Designing a nanobody against 4-oxalocrotonate tautomerase

The surface this nanobody covers on Chelatococcus 4-oxalocrotonate tautomerase consists of two helical stretches and nearby loops, with alanines and leucines lying among charged and polar side chains. All structures and binding changes here are computed, not measured at the bench.

Target: MPIIEVKYAAAQGRRVARSDIAKAASALAADVLGKSPAVTAVVVEEVAAQNWFCGGRALAESGLASFWLSIRITEGTNTRAEMGDFVAATFSAMGSLLGPVHEESYVHVMEARGFAYGYGGRTQDERETGRRAGATA

Starting nanobody: EVQLVESGGGLVQPGGSLTLSCAASGFTFSNYYMAWYRQAPGKKRELVAYIFDDGLTLYMKSVKGRFTISRDNAKNSVYLQMNSLRAEDTAVYYCAARYPDRRPQYWGQGTLVTVSS

The predicted pose of the binder on its target:
């Protein structure tokens, strides 16, 4: 049940709806990592291009876009290959949304321990235990 | 019964063009997100292009600028226009559908595209 954070600066002259970024992030988590969109949260924050530096230069100077997408997933629920695929797919998708992106745009797949991560006031371990108990005849 | 039927695959020379079609039945097509995936020999299935219910599109880097995904809700169909084809585009192409709050639920049988001289 991932939470996704996206910080971005669109390329010069490009307008992007924050809801389109959120929809794309949620769809990629579902299609590439197998996550359920119904329990996926996305937080999107635009950063002014003059406040974002790549290689010591502001994006306002280059006109390029950049982004930093972080996703938190429960440990052991995805393979290294799936995580690598998500990194690549997200970079490509952000280029479609934001315009030409600077190479120093980041995707971070963070694995969280199930006993220390949760939503709705319950840990992921608690949700997994409850799911198995509910299946007991 | 839900069905997704791909067509339009075939043999094409490098630099050529091809249009893939996917006809859908058995669900309310306009409510679903649609995508094209492909699987090259010896490789895992990968996302190629994505189209949302409202027409928003996403493309993977390897195909951006060469491929165009589109949908026709009146015909319950999704299309992939492939231009400037390369040998590395050779794969079985799959149409996929998912409801917005679900993972991909339905897959077609696939259509083979071979790019070769």

Numbering runs sequentially along each chain rather than following an antibody scheme. Initially, the nanobody's CDR2 loop lies across the helices, while CDR3 reaches target D31 and the loop beyond. Each mutant is made from, and compared with, the incumbent, the best nanobody so far.

1. Problem: Nanobody F52 rests on target K23, A24 and A27, and L58 on target A24, A93 and L97. What does F52Y/L58T do? Solution: It brings a large predicted loss, with no reliable pose. Added hydroxyls may suit this largely nonpolar patch poorly, though either mutation could be responsible.

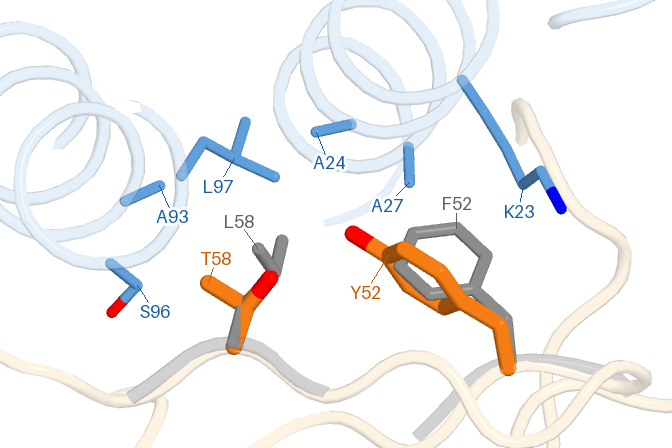
F52Y/L58T overlaid on the earlier pose near target K23, A24, A27, A93 and L97, with old side chains gray, new ones orange and target residues blue. Dashes in these pictures mark polar contacts in a single prediction; the text follows the consensus of the predictions, so the two can differ.

2. Problem: In CDR1, Y33 only grazes target K23. How does Y33D fare? Solution: The predicted loss is large, and the nanobody cannot be placed confidently. That faint contact explains little, but the ring may support neighboring interface residues.

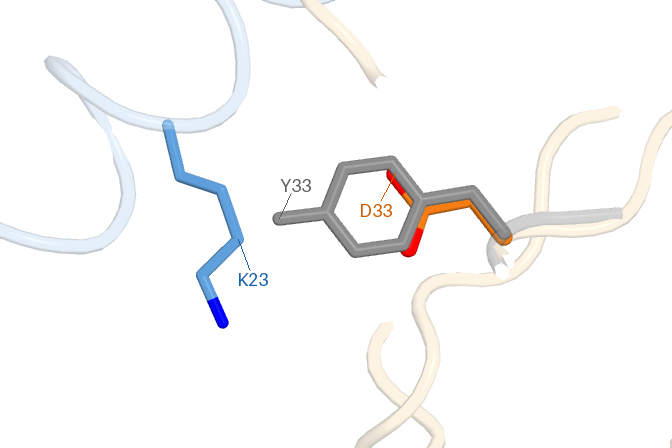
Y33D overlaid on the earlier pose beside target K23.

3. Problem: Nanobody L58 contacts target A24, A93 and L97, while D101 in CDR3 skims target P37 and A38. What about L58I/D101W? Solution: A predicted gain makes this the incumbent. I58 meets target A24, A93 and S96, W101 stays peripheral, and nanobody R103 leaves target K35. These contacts do not reveal which mutation helps.

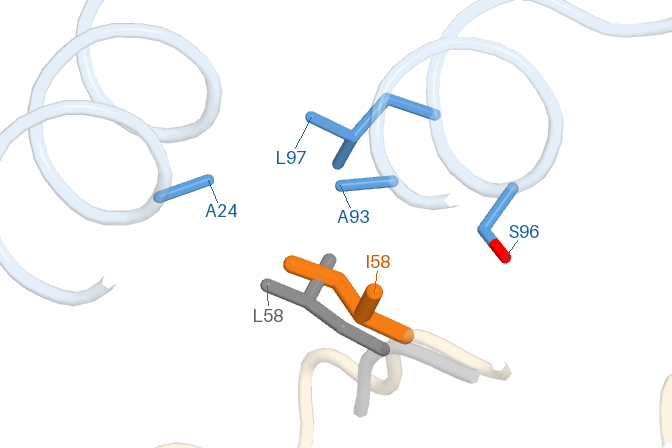
L58I with target A24, A93, S96 and L97.

4. Problem: In CDR3, P100 brushes target P37. What follows from P100V? Solution: The result is a predicted gain, and the mutation is kept. V100 still hardly reaches the target, but nanobody Y33 now hydrogen bonds to target D31. Nanobody Y50 adds contact with target L28 and a hydrogen bond to the A27 backbone, while the nanobody's F52 loses target A24. Removing proline's constraint may let the loops settle differently.

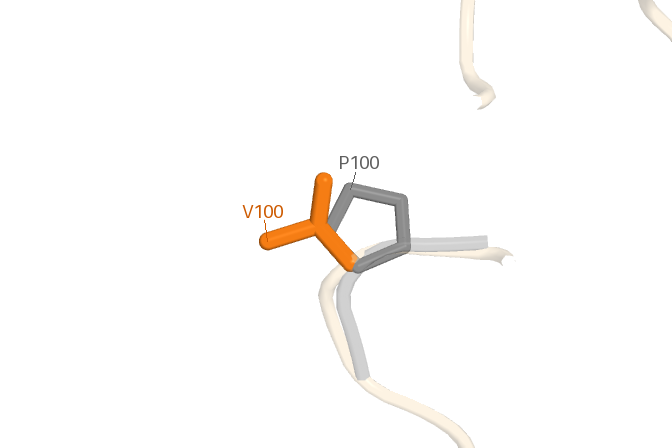
P100V, with no target residue near enough to draw.

5. Problem: Nanobody W101 lightly touches target P37 and A38. Does the reversion W101D matter? Solution: Yes, it gives a predicted loss, so tryptophan stays. D101 makes the same faint contacts, but nanobody R98 no longer rests on target A30, suggesting that tryptophan helps indirectly through CDR3's shape.

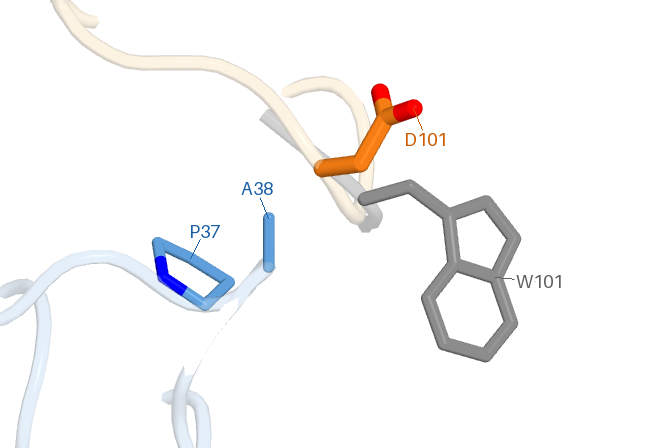
W101D beside target P37 and A38.

6. Problem: Nanobody Y32 has no stable partner, Y33 engages target A27 and D31, D53 grazes target K23, and I58 covers target A24, A93 and L97. What comes of Y32W/Y33N/D53A/I58L? Solution: A large predicted loss. W32, N33 and A53 make no lasting contact, and L58 misses target A93. Target D31 gains a hydrogen bond from nanobody Y37 but loses those from Y33 and Y50, probably a poor trade.

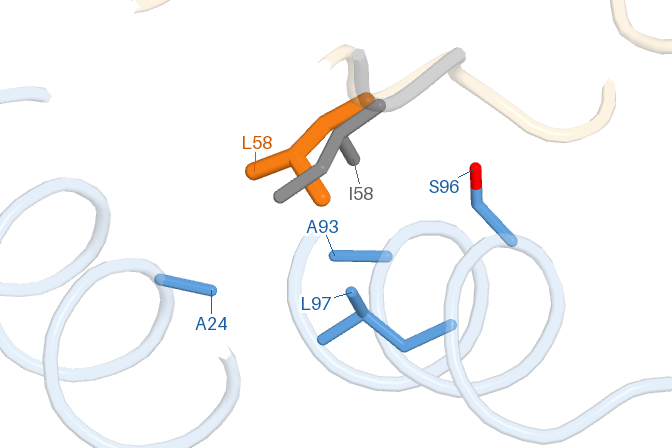
I58L with target A24, A93, S96 and L97.

7. Problem: In CDR2, Y50 engages target A27, L28 and D31, F52 meets target K23 and A27, D54 pairs with target K23, and L56 touches target D20 and L97. How does Y50R/F52V/D54E/L56N compare? Solution: It suffers a large predicted loss and has no dependable pose. Replacing two rings and a leucine likely strips away too much nonpolar surface.

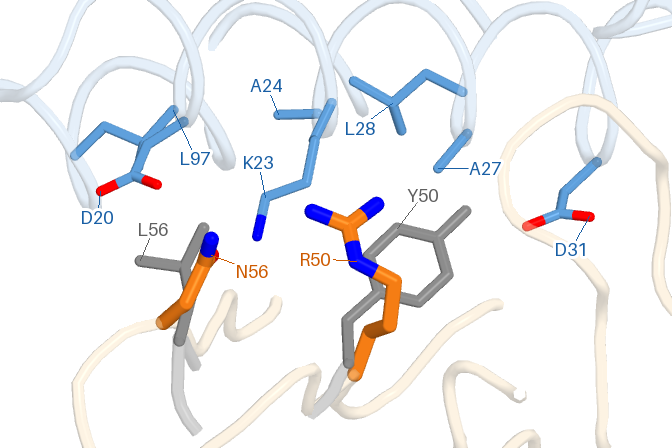
Y50R/L56N overlaid on the earlier pose near target D20, A27, L28, D31 and L97.

8. Problem: Nanobody T57 and V100 skim target S96 and P37 respectively, Y59 makes a backbone hydrogen bond to target S96, and R103 lies along target G34 to S36. What does T57S/Y59L/V100Y/R103Y yield? Solution: The prediction is a large loss. None of the new residues holds a steady contact, so the interface may loosen at both edges.

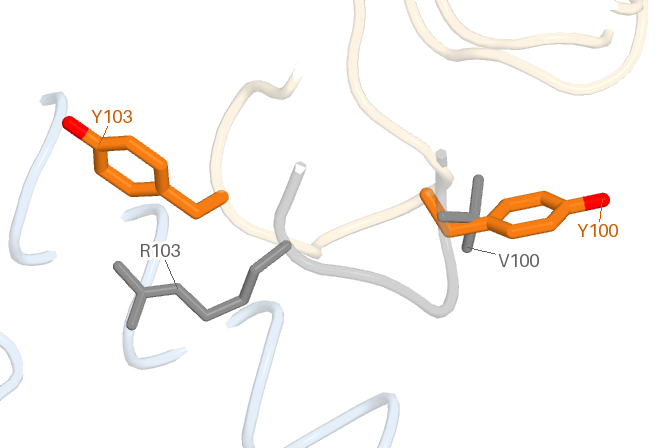
V100Y/R103Y with the earlier nanobody overlaid on the new pose and no target residue near enough to draw.

9. Problem: Nanobody F29 has no regular partner, F52 rests on target K23 and A27, W101 skims target P37 and A38, and Q105 grazes target D31. What happens with F29I/F52W/W101D/Q105R? Solution: This mutant earns a predicted gain and becomes the incumbent. W52 adds target A24, and R105 forms a salt bridge with target D31 and a hydrogen bond to its backbone. I29 and D101 add no contacts. The broader ring, the new charge or both plausibly outweigh W101D, previously a predicted loss alone.

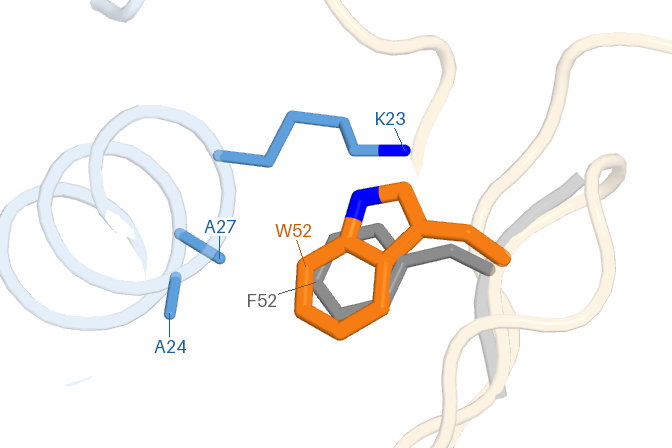
F52W with target K23, A24 and A27.

10. Problem: Nanobody Y33 now lies against target A27 and D31, hydrogen bonding to the latter. What is the effect of Y33A? Solution: A large loss is predicted. A33 makes no stable contact, and nanobody Y50, I58 and R98 lose target L28, A24 and A30 respectively, although nanobody Y37 bonds to target D31. Y33 appears to brace the wider interface.

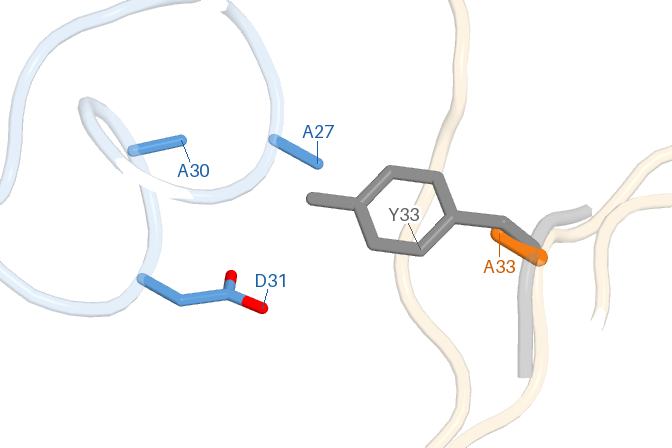
Y33A with target A27, A30 and D31.

11. Problem: Nanobody W52 covers target K23, A24 and A27, I58 meets target A24, A93 and L97, D53 lacks a steady partner, and R102 brushes target P37. Where does W52F/D53S/I58L/R102E lead? Solution: To a predicted loss. E102 gains a hydrogen bond to target S36 and S53 stays free, but F52 loses target A24 and L58 loses target A93. Poorer coverage of these alanines may be the cost.

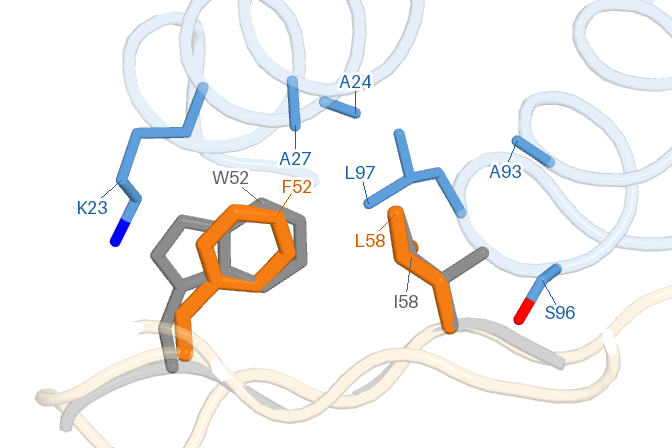
W52F/I58L with target K23, A24, A27, A93 and L97.

12. Problem: Nanobody Y50 and R105 both bond to target D31, L56 touches target D20, and R103 grazes target S36. How does Y50W/L56D/R103V/R105K perform? Solution: It shows a large predicted loss, without a trustworthy pose. D56 may repel target D20, and the bonding around target D31 may be disrupted.

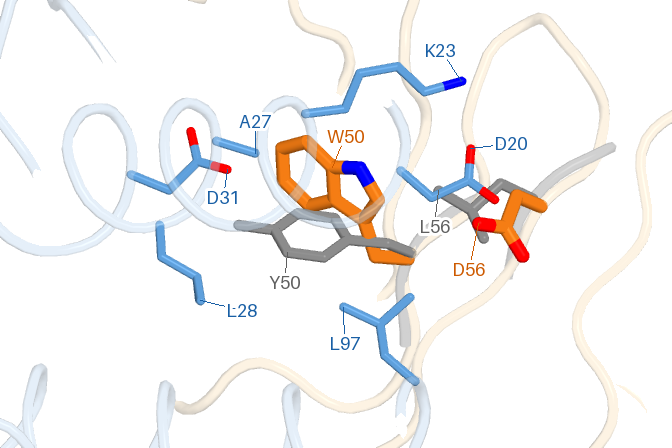
Y50W/L56D overlaid on the earlier pose near target D20, A27, L28 and D31.

13. Problem: Nanobody R98 and R105 form salt bridges with target D31, and R98 also touches target A30. What about R98S/R105W? Solution: Predicted binding takes a large loss. The pose shifts, S98 disengages, W105 merely brushes target D31, and nanobody Y33 and Y50 lose their hydrogen bonds to it. The arginines likely help align that acid with the tyrosines.

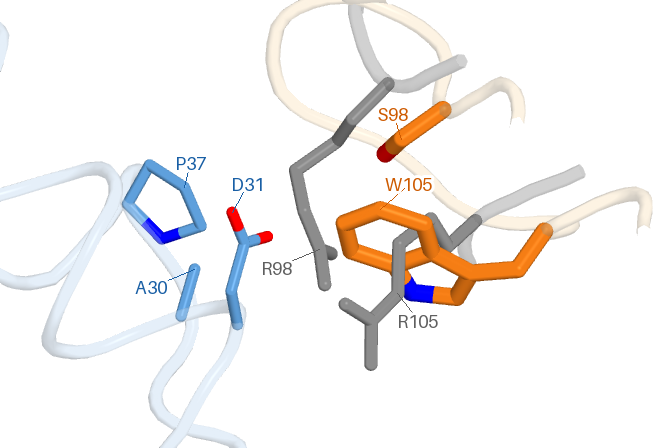
R98S/R105W with target A30, D31 and P37.

14. Problem: Nanobody W52 and I58 share target A24, while R98 and R105 pair with target D31. What does W52I/I58Y/R98W/R105H produce? Solution: A large predicted loss, with placement uncertain. Reshaped packing and weakened charge pairing could both contribute.

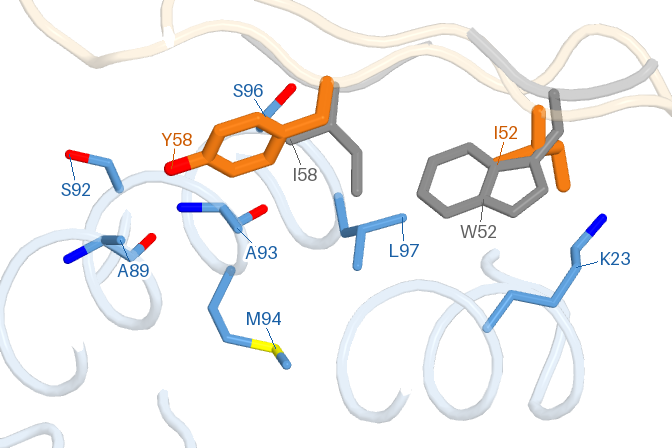
W52I/I58Y overlaid on the earlier pose near target K23, A93, S96 and L97.

15. Problem: Nanobody Y33 and Y50 both contact target A27 and D31, L56 meets target D20, and R102 skims target P37. How does Y33T/Y50H/L56H/R102L turn out? Solution: The predicted loss is large, and no convincing pose emerges. Threonine and histidine may be too short to reproduce the tyrosines' hydrogen bonds.

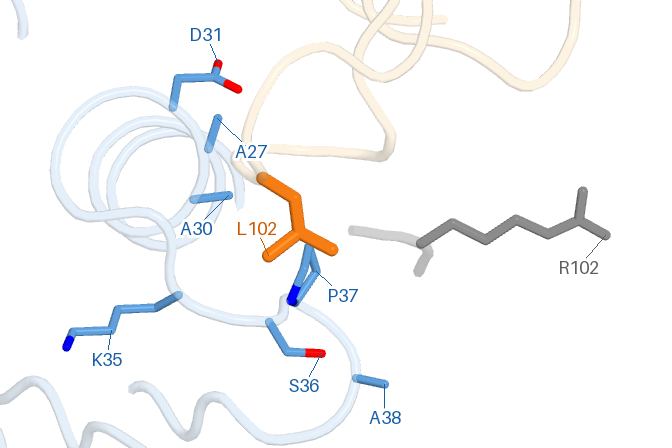
R102L overlaid on the earlier pose near target K35, S36, P37 and A38.

16. Problem: With nanobody Y33 engaging target A27 and D31, what does Y33D do in this incumbent? Solution: It again causes a large predicted loss and leaves the pose unresolved. Since alanine also fares badly, losing tyrosine is probably enough, though repulsion from target D31 may add to it.

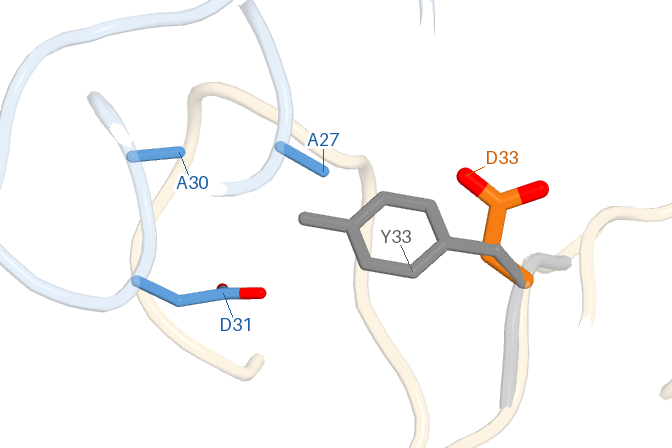
Y33D overlaid on the earlier pose near target A27, A30 and D31.

17. Problem: Nanobody Y50 spans target A27, L28 and D31, and R105 pairs with that same acid. What results from Y50V/R105H? Solution: The mutant incurs a large predicted loss. Neither new residue keeps a contact, and nanobody I58 leaves target A24, although nanobody L56 picks up target K23. The shorter, largely neutral replacements likely cannot hold target D31.

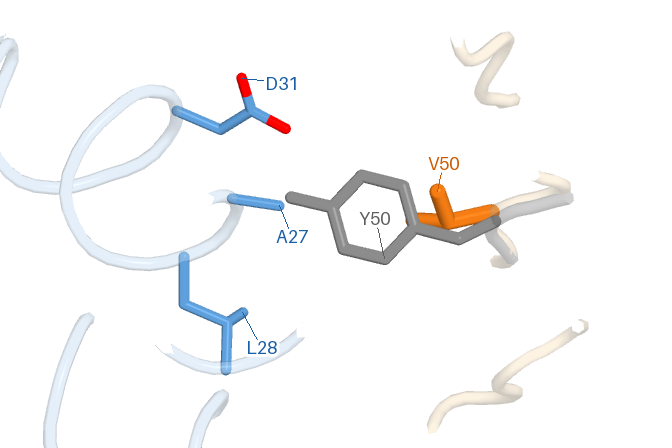
Y50V with target A27, L28 and D31.

18. Problem: Nanobody Y50 contacts target A27, L28 and D31, while D101 grazes target P37 and A38. How does Y50K/D101T fare? Solution: A large predicted loss leaves the incumbent in place, and the mutant has no reliable pose. Lysine could pair with an acid, but probably cannot replace the ring's packing. D101T may also contribute.

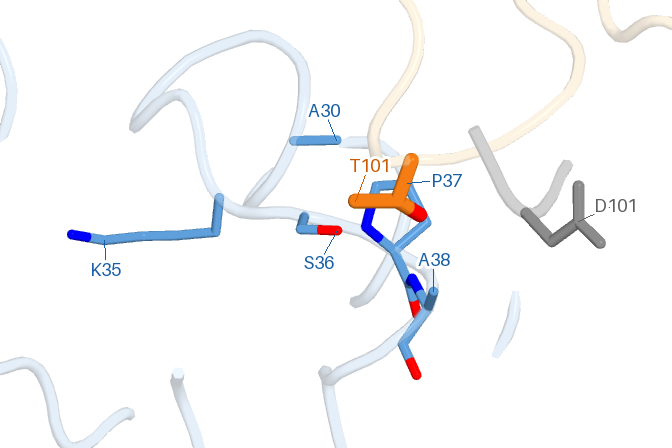
D101T overlaid on the earlier pose near target S36, P37 and A38.

The best design is mutant 9, which carries F29I/F52W/L58I/P100V/Q105R relative to the start. It has a confidently modelled interface and a large predicted gain over the starting nanobody.

Final nanobody: EVQLVESGGGLVQPGGSLTLSCAASGFTISNYYMAWYRQAPGKKRELVAYIWDDGLTIYMKSVKGRFTISRDNAKNSVYLQMNSLRAEDTAVYYCAARYVDRRPRYWGQGTLVTVSS

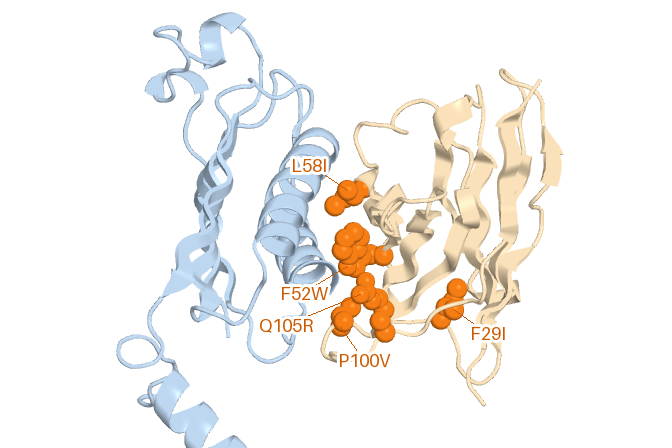
The final complex, with the target pale blue, the nanobody pale orange and side chains that differ from the start as orange spheres.

The predictions favor a binder that surrounds target D31, with tyrosines at nanobody positions 33 and 50 supplying packing and hydrogen bonds, and arginines at 98 and 105 supplying salt bridges. The evidence is cleanest for Y33, the only one of these mutated alone. They also favor nonpolar coverage of target A24, A27 and A93, here by a broad ring at nanobody position 52 and isoleucine at 58, although neither is tested separately. Valine at 100 seems to help indirectly.

Around this core, nanobody D54 and K44 pair with target K23 and D85 respectively, and nanobody M60 covers target A89, S92 and A93. The predictions argue against replacing the two tyrosines or removing both arginines and, less directly, against polar residues at nanobody positions 56 and 58.